# A minibinder against an HK97 gp10 family phage protein

The target was an HK97 gp10 family phage protein from Pseudomonadota. Its site comprised two strand edges, the largely nonpolar helical surface beside them, and a stretch near the N-terminus.

Target sequence: MVARAIDTRQLIWLLAQHLRNLAIEEAPVGPTSARHKHTQLRGSIEAHTLSDTEAVVGTNLHYARAVHDGAVIRPKRAKALVFPAPAGWGGPMIKNTNLAVARKVTIKPNPYLARAAARFASEPLPPFIRERVGEDVARALEANFKRLGLEVKRS

Starting minibinder, 86 residues: MLVKLNANRNPGHLQLRLLHLLDAGGDEDLKKIFEIFKILKKSKNKKYRDFAKSVAEEYFGVDLDEDDEEIWKKGVEELRRRFRRR

Backbone model:
Amino acid sequence: MVARAIDTRQLIWLLAQHLRNLAIEEAPVGPTSARHKHTQLRGSIEAHTLSDTEAVVGTNLHYARAVHDGAVIRPKRAKALVFPAPAGWGGPMIKNTNLAVARKVTIKPNPYLARAAARFASEPLPPFIRERVGEDVARALEANFKRLGLEVKRS
Amino acid sequence: MLVKLNANRNPGHLQLRLLHLLDAGGDEDLKKIFEIFKILKKSKNKKYRDFAKSVAEEYFGVDLDEDDEEIWKKGVEELRRRFRRR
Repeated sequence: MVARAIDTRQLIWLLAQHLRNLAIEEAPVGPTSARHKHTQLRGSIEAHTLSDTEAVVGTNLHYARAVHDGAVIRPKRAKALVFPAPAGWGGPMIKNTNLAVARKVTIKPNPYLARAAARFASEPLPPFIRERVGEDVARALEANFKRLGLEVKRS
Repeated sequence: MLVKLNANRNPGHLQLRLLHLLDAGGDEDLKKIFEIFKILKKSKNKKYRDFAKSVAEEYFGVDLDEDDEEIWKKGVEELRRRFRRR
């Protein structure tokens, strides 16, 4: 049997970096103000190796799940929500401000991590992985990830 | 919010993991090796079942068609035998 020994912790790290790149590509562009740069969704996506078989890719931003799964946001105590008006806001505003007023805000689902997971499972691995493990190994990994899929966790 | 990349049950990854553990691992990795055998011997793809059986016989002298308890006992005995030869 002719086989090469490969450090599987290094391999899982390379796979996690690829998944992170896909997640960044899928993630929506958030507010770009300088004071909120650290909270931008794309910039918050991290990869962490847990073992030689496991890694995680995701974000701890408090609004990440709402962007992914959608949400309906309602005021708890006030009559309305007040927030900076987005582009193309045609609803009520507070006079002489850029503040929009709404009884609720509906966020449409944008499942960016689920799309990244699906792409990871279905698309060819990138050259930096294929060159590291060789074409035959890359195809075997691709086939198995396509069959098994990836888990998106909401917590 | 996160996506978990889990290769614990990916036969292609487990094949590589098994080879790495046999090449660079020590006594502490024996449990990991036999857990990989358990998974690969049940793979739907004959390639991985045959690989696992070949490796188990070559490195440990065990038949993966036996009960898991017997496979483990024989694996420990083979490890002890190789230790003594050092």

The binder's first strand, Met1 to Asn6, paired through its backbone with the target strands around Val57 and Glu151. A short loop led into the binder's first helix, which lay against the target's N-terminal region and the helix bearing Val137 and Asn144.

All structures and outcomes here came from computation, with nothing measured experimentally. Each candidate was made by mutating the working design, the best binder so far, and was compared with it.

## 1. Met1→Arg and Leu16→Tyr

Binder Met1 made a backbone hydrogen bond with target Thr59 and lay against Ala64, Arg65, His68, Leu113 and Arg154. Leu16, in the binder's first helix, touched target Val137. Per the model, binding after these mutations moved sharply downward. No reliable pose emerged. Repulsion between the new arginine and the target's arginines was plausible, but its effect could not be separated from the tyrosine's.

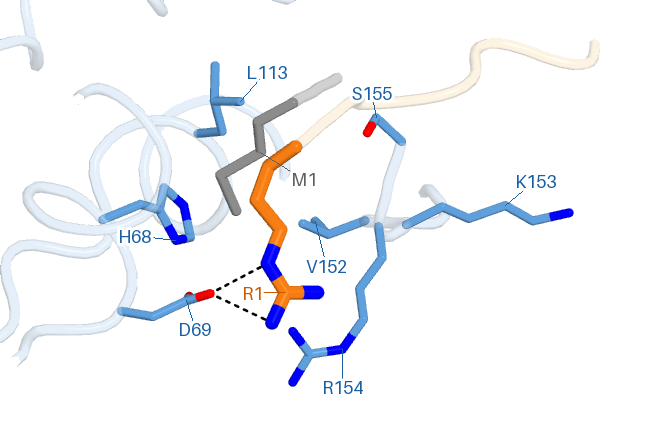
Met1→Arg, with the old side chain gray, the new one orange, and target residues including His68, Leu113 and Arg154 blue. These views use one predicted model apiece and draw its polar contacts as dashes; only those that persist from model to model count as bonds in the text.

## 2. Leu5→Asn and Arg9→Glu

On the binder strand, Leu5 sat among target Leu15, Ala16, Ala55, Phe120 and Phe145, while the loop's Arg9 only grazed target Leu148. This candidate's predicted grip loosened greatly, and its placement was uncertain. A polar amide in so greasy a pocket was the likely problem, although the charge reversal could also have contributed.

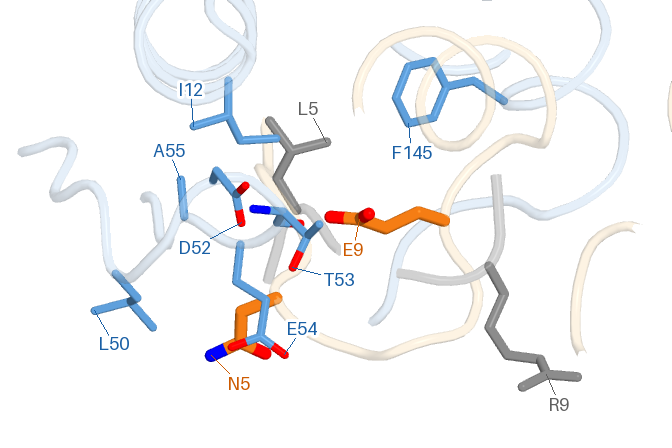
Leu5→Asn and Arg9→Glu, laid onto the earlier design's pose, with target Ile12, Ala55 and Phe145.

## 3. Asn8→Met

Asn8, in the binder's loop, rested against target Thr53. What methionine produced there was weaker predicted binding. With no dependable pose, contacts could not explain the loss; perhaps the short, polar asparagine simply suited this turn better.

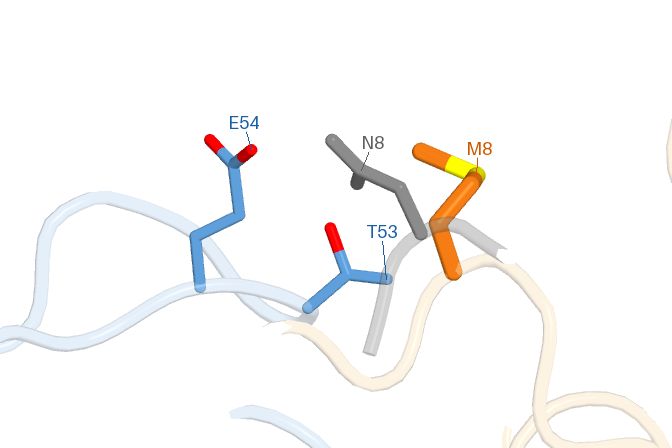
Asn8→Met beside target Thr53 and Glu54.

## 4. Arg9→Leu and Pro11→Thr

Binder Arg9 brushed target Leu148, and Pro11, opening the binder's first helix, leaned on target Asn144. Taken as a pair, the mutations appeared to disfavor modelled binding strongly. The complex could not be placed with confidence. Losing proline's rigidity may have loosened the junction of loop and helix, though neither mutation was tested alone.

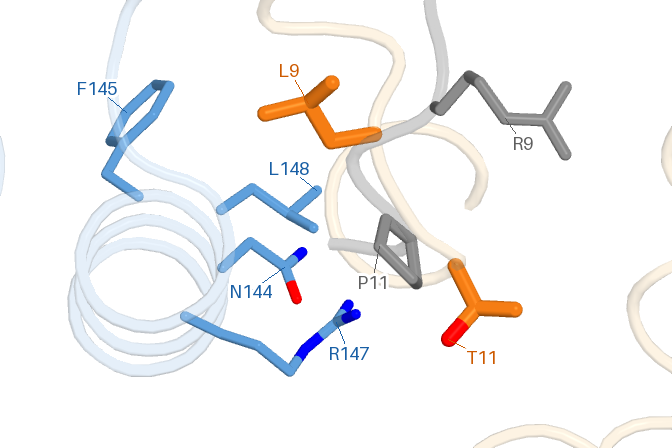
Arg9→Leu and Pro11→Thr with target Asn144, Phe145, Arg147 and Leu148.

## 5. Asp23→Pro

Asp23 lay late in the binder's first helix, against target Ala5. With proline in place, the binder was predicted to underperform the working design by a wide margin, and it had no trustworthy pose. Proline lacks the amide hydrogen that helical hydrogen bonding requires, so a distorted helix seemed a reasonable explanation.

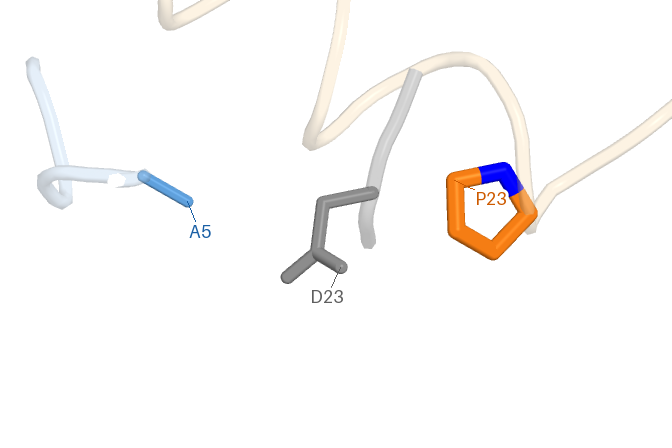
Asp23→Pro, superimposed on the earlier design's pose, near target Ala5.

## 6. Ala7→Leu

Just past the binder strand, Ala7 formed a backbone hydrogen bond with target Thr53. What leucine did, basically, was reduce computed binding. Its contacts remained uncertain, but a side chain that long may have been hard to accommodate while the backbone stayed close to the target.

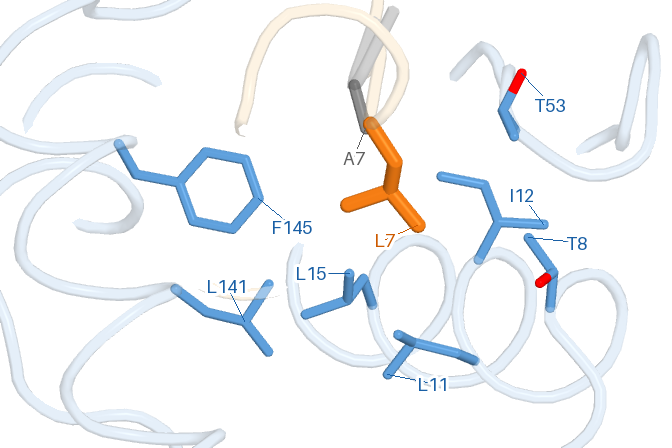
Ala7→Leu among target Ile12, Leu15, Thr53 and Phe145.

## 7. His13→Glu

From the binder's first helix, His13 touched target Thr8, Leu11 and Ile12 and hydrogen-bonded to the backbone of Asp52. Predicted binding fell far below that of the working design, with no convincing pose. Glutamate would have put a negative charge against nonpolar side chains and near the target's acidic Asp52, both probably unfavorable.

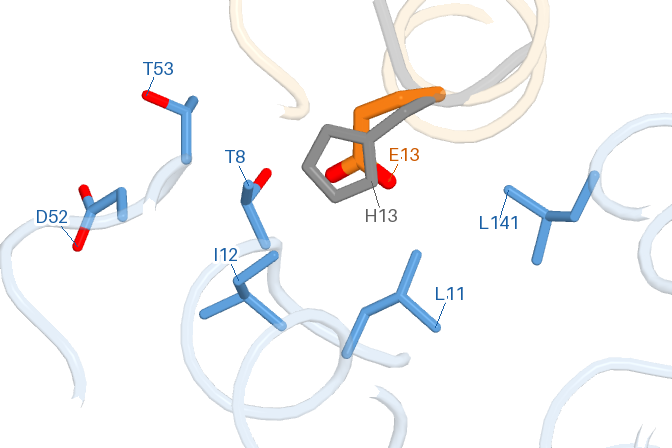
His13→Glu with target Thr8, Leu11, Ile12 and Asp52.

## 8. Gly12→Gln

Gly12, early in the same binder helix, scarcely reached target Leu141 and Asn144. The glutamine variant's predicted grip tightened greatly, and it became the working design.

The new side chain lay across target Val137, Ala140 and Leu141. Elsewhere, binder Asn10 gained contact with target Phe145, and binder Lys4 left target Val56. Glutamine's methylene groups probably filled space that glycine had left empty, and its greater helix propensity may also have steadied the binder.

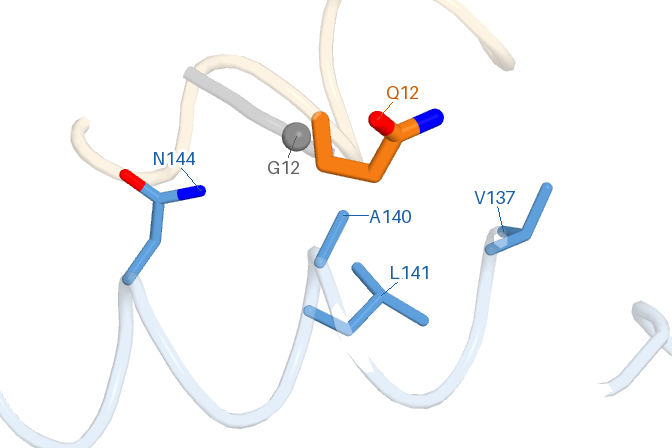
Gly12→Gln facing target Val137, Ala140, Leu141 and Asn144.

## 9. Val3→Asp

Binder Val3 paired through its backbone with target Val57 and pointed its side chain toward Leu19, Leu113, Ala117 and Leu150. Aspartate produced much weaker predicted binding, and no reliable complex. The likely cost was stripping water from a carboxylate to bury it among hydrocarbons; aspartate is also a poor strand former.

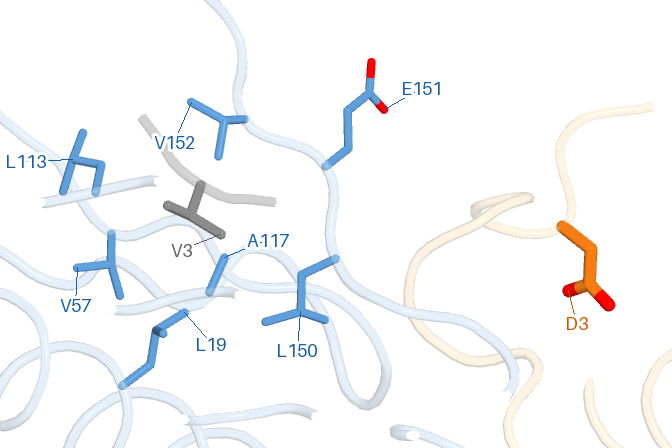
Val3→Asp, laid onto the earlier design's pose, with target Leu19, Leu113, Ala117 and Leu150.

## 10. Leu5→Gln and Asn6→Val

Binder Leu5 occupied its nonpolar pocket, which now included target Ile12, and its strand neighbour Asn6 touched target Glu54. Taken together, the mutations were predicted to disfavor binding heavily. The pose was unresolved. As in candidate 2, a polar amide had replaced Leu5, suggesting that the pocket needed hydrocarbon, but again a second mutation clouded the attribution.

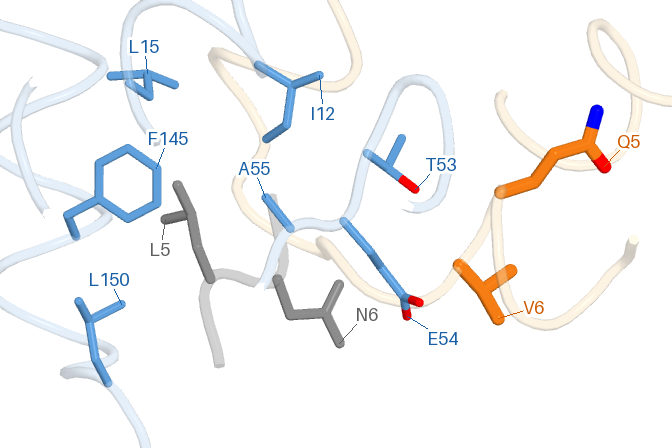
Leu5→Gln and Asn6→Val, overlaid on the earlier design's pose, with target Ile12, Leu15, Glu54 and Phe145.

## 11. Val3→Ile and His13→Phe

Binder Val3 sat in the target's leucine-rich pocket, while binder His13 touched target Thr8, Leu11 and Thr53 and bonded to the Asp52 backbone. With both mutations in place, the candidate was predicted to outbind the working design, and both were carried forward.

Ile3 kept valine's partners. Phe13 gave up the hydrogen bond but added target Ile12 and Leu15. Binder His20 gained a hydrogen bond to target Thr8 and binder Asp23 touched target Ala5, while binder Leu5 and Arg17 lost packing against target Ala16 and Asp52, respectively. Greater nonpolar burial was the likely benefit, though this candidate alone could not apportion it.

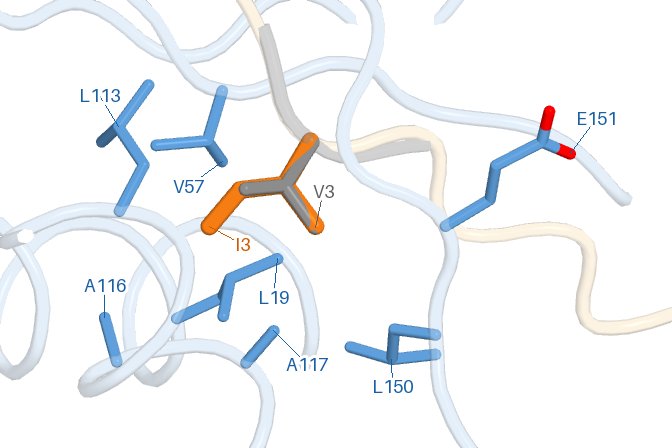
Val3→Ile among target Leu19, Leu113, Ala117 and Leu150.

## 12. Lys4→Leu and Ala7→Val

Lys4, on the binder strand, made a backbone hydrogen bond with target Glu151; the loop's Ala7 bonded to and rested on target Thr53. What the pair did, basically, was leave predicted binding about as it was, so neither was kept.

Both backbone bonds survived, and Val7 reached target Phe145. Nearby changes may have cancelled out: binder Leu5, for instance, regained target Ala16 but lost Ile12.

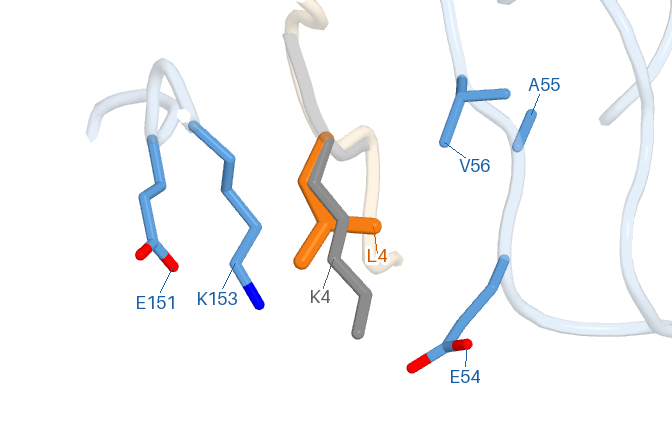
Lys4→Leu with target Glu54, Val56, Glu151 and Lys153.

## 13. Met1→Thr and His20→Asn

Binder Met1 bonded to the backbone of target Thr59 and touched Arg65, His68 and Arg154. His20, on the binder helix, lay against target Ile6 and Asp7 and hydrogen-bonded to Thr8. Per the model, binding moved downward.

Thr1 touched target His68 and Leu113 but lost the backbone bond, and Asn20 made only a hydrogen bond to the backbone of target Ile6. Both smaller residues seemed to cover less of the target, and either could have been responsible.

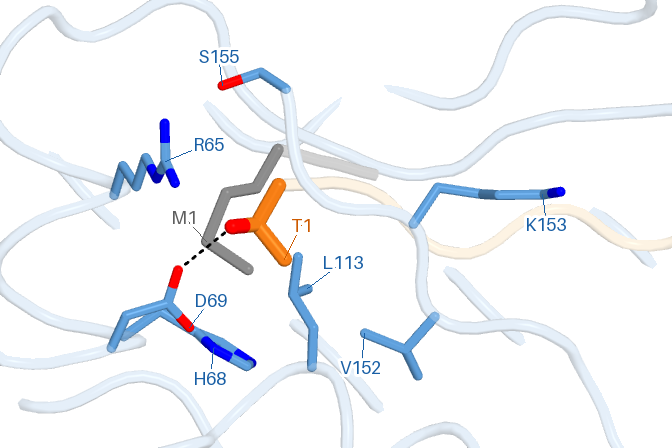
Met1→Thr near target Arg65, His68 and Leu113.

## 14. Ile3→Val

Binder Ile3 contacted target Leu19, Leu113, Ala117 and Leu150, and this mutation restored the starting residue while retaining Phe13. The predicted grip neither tightened nor loosened appreciably, so Ile3 stayed. Valine reached the same residues and kept the backbone bond to target Val57. The gain in candidate 11 therefore probably belonged mostly to His13→Phe.

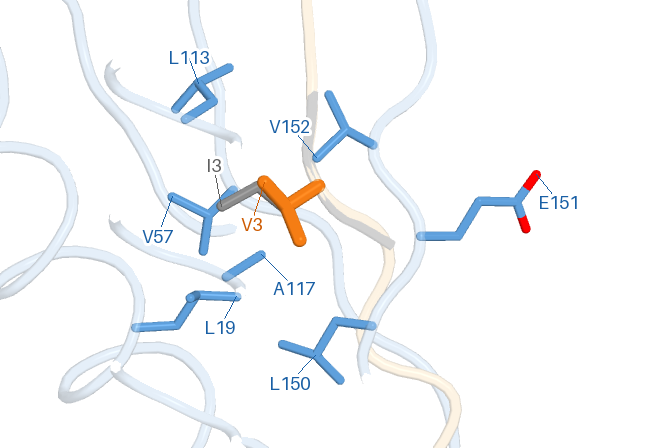
Ile3→Val with target Leu19, Val57, Leu113 and Leu150.

## 15. Leu2→Tyr and Ile3→Asp

On the binder strand, Leu2 lay against target Val56 and Lys153, pairing with the latter's backbone, and Ile3 filled the leucine-rich pocket. These mutations produced weaker modelled binding.

Tyr2 lay along target Val56 to Thr59 and lost the Lys153 bond. Asp3 formed a salt bridge with target Arg154 but abandoned Leu19, Ala117 and Leu150, and binder Leu5 lost packing against target Ala55 and Phe145. The salt bridge apparently did not repay the lost burial, consistent with candidate 9, although tyrosine may have shared the blame.

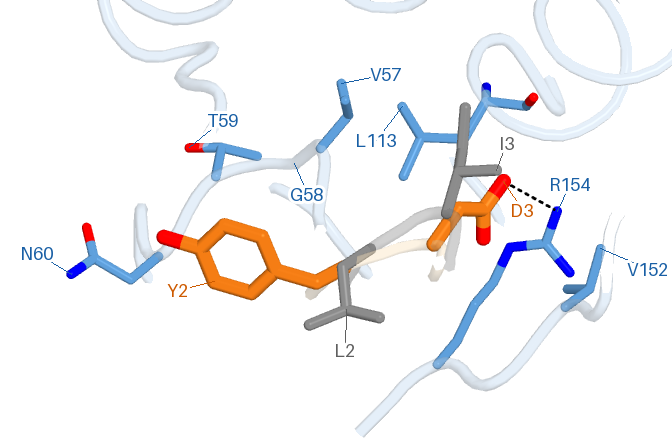
Leu2→Tyr and Ile3→Asp with target Val57, Thr59, Leu113 and Arg154.

## 16. Leu2→Met and Arg17→Met

Binder Leu2 touched target Val56 and Lys153, while Arg17, on the binder helix, lay over target Thr8 and Thr53 and formed a salt bridge with Asp52. Together, the mutations appeared roughly binding-neutral in the model and were not kept.

Met2 retained target Val56 and the backbone bond to Lys153. Met17 covered target Thr8, Asp52 and Thr53, and binder His20 lost its bond to Thr8. The salt bridge thus seemed dispensable when a long side chain maintained the packing.

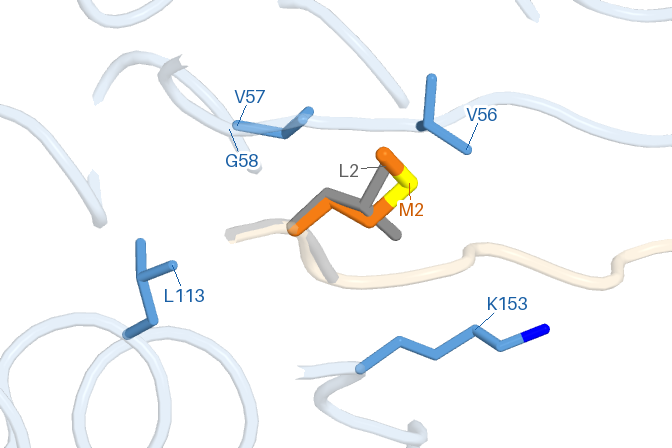
Leu2→Met beside target Val56 and Lys153.

## 17. Arg17→Ser

This mutation shortened the binder side chain that spanned target Thr8, Asp52 and Thr53. With serine in place, the binder was predicted to underperform the working design. Ser17 touched and hydrogen-bonded to target Thr8 alone, while binder His20 lost its own bond there. Set beside the methionine result, this suggested that reach mattered more than charge.

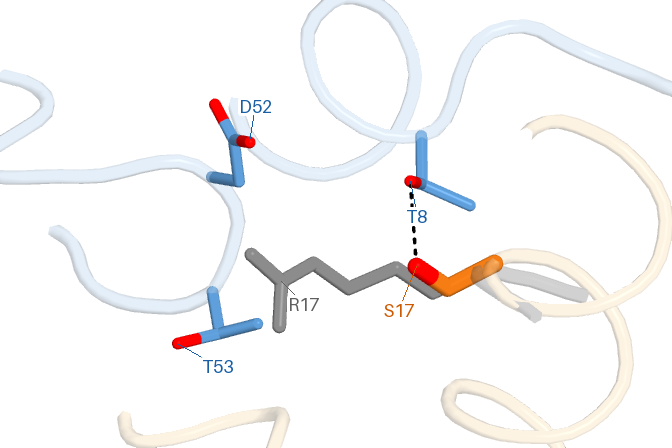
Arg17→Ser with target Thr8, Asp52 and Thr53.

## 18. Leu16→Ser

Leu16, midway along the binder's first helix, rested on target Val137. Serine left computed binding essentially as it was, and the working design stood. Ser16 only skimmed target Ile6, Thr8 and Val137, and binder His20 again lost its hydrogen bond to Thr8. Neither that bond nor leucine's contact appeared to contribute much.

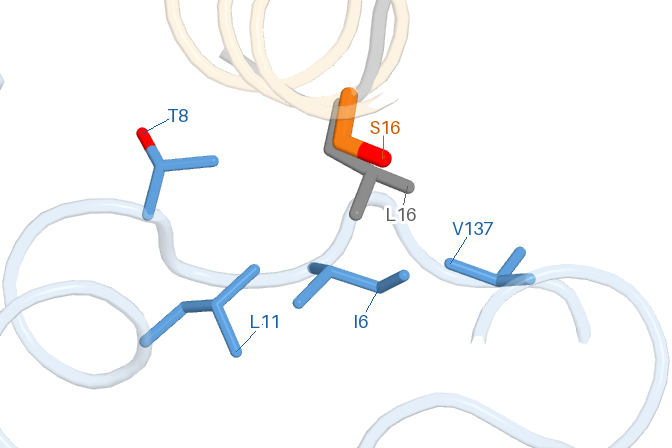
Leu16→Ser near target Ile6, Thr8, Leu11 and Val137.

## The best design and what the target favored

Candidate 11 was the best overall. It carried Val3→Ile, Gly12→Gln and His13→Phe, had a confidently modelled interface, and was predicted to bind far better than the starting design.

Final sequence: MLIKLNANRNPQFLQLRLLHLLDAGGDEDLKKIFEIFKILKKSKNKKYRDFAKSVAEEYFGVDLDEDDEEIWKKGVEELRRRFRRR

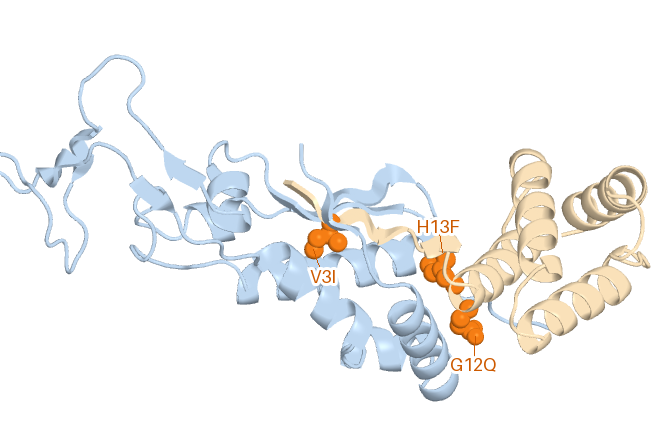
The final complex, with the target pale blue, the binder pale orange, and the side chains that differ from the start as orange spheres.

The predictions favored a binder strand paired with both target strand edges and anchored by nonpolar side chains: valine or isoleucine at binder position 3 and, judging from paired mutations, leucine at 5. On the binder helix, they favored glutamine over glycine at 12, reaching target Val137, Ala140 and Leu141, and phenylalanine at 13, against target Leu11, Ile12 and Leu15. Binder position 17 suited a long side chain, charged or not, whereas positions 4 and 16 tolerated leucine and serine, respectively.

The predictions argued against acidic residues at binder positions 3 and 13, leucine at 7, methionine at 8, serine at 17 and proline at 23. Less directly, because the mutations came in pairs, they favored keeping binder Met1, Pro11 and His20 and avoiding polar amides at position 5.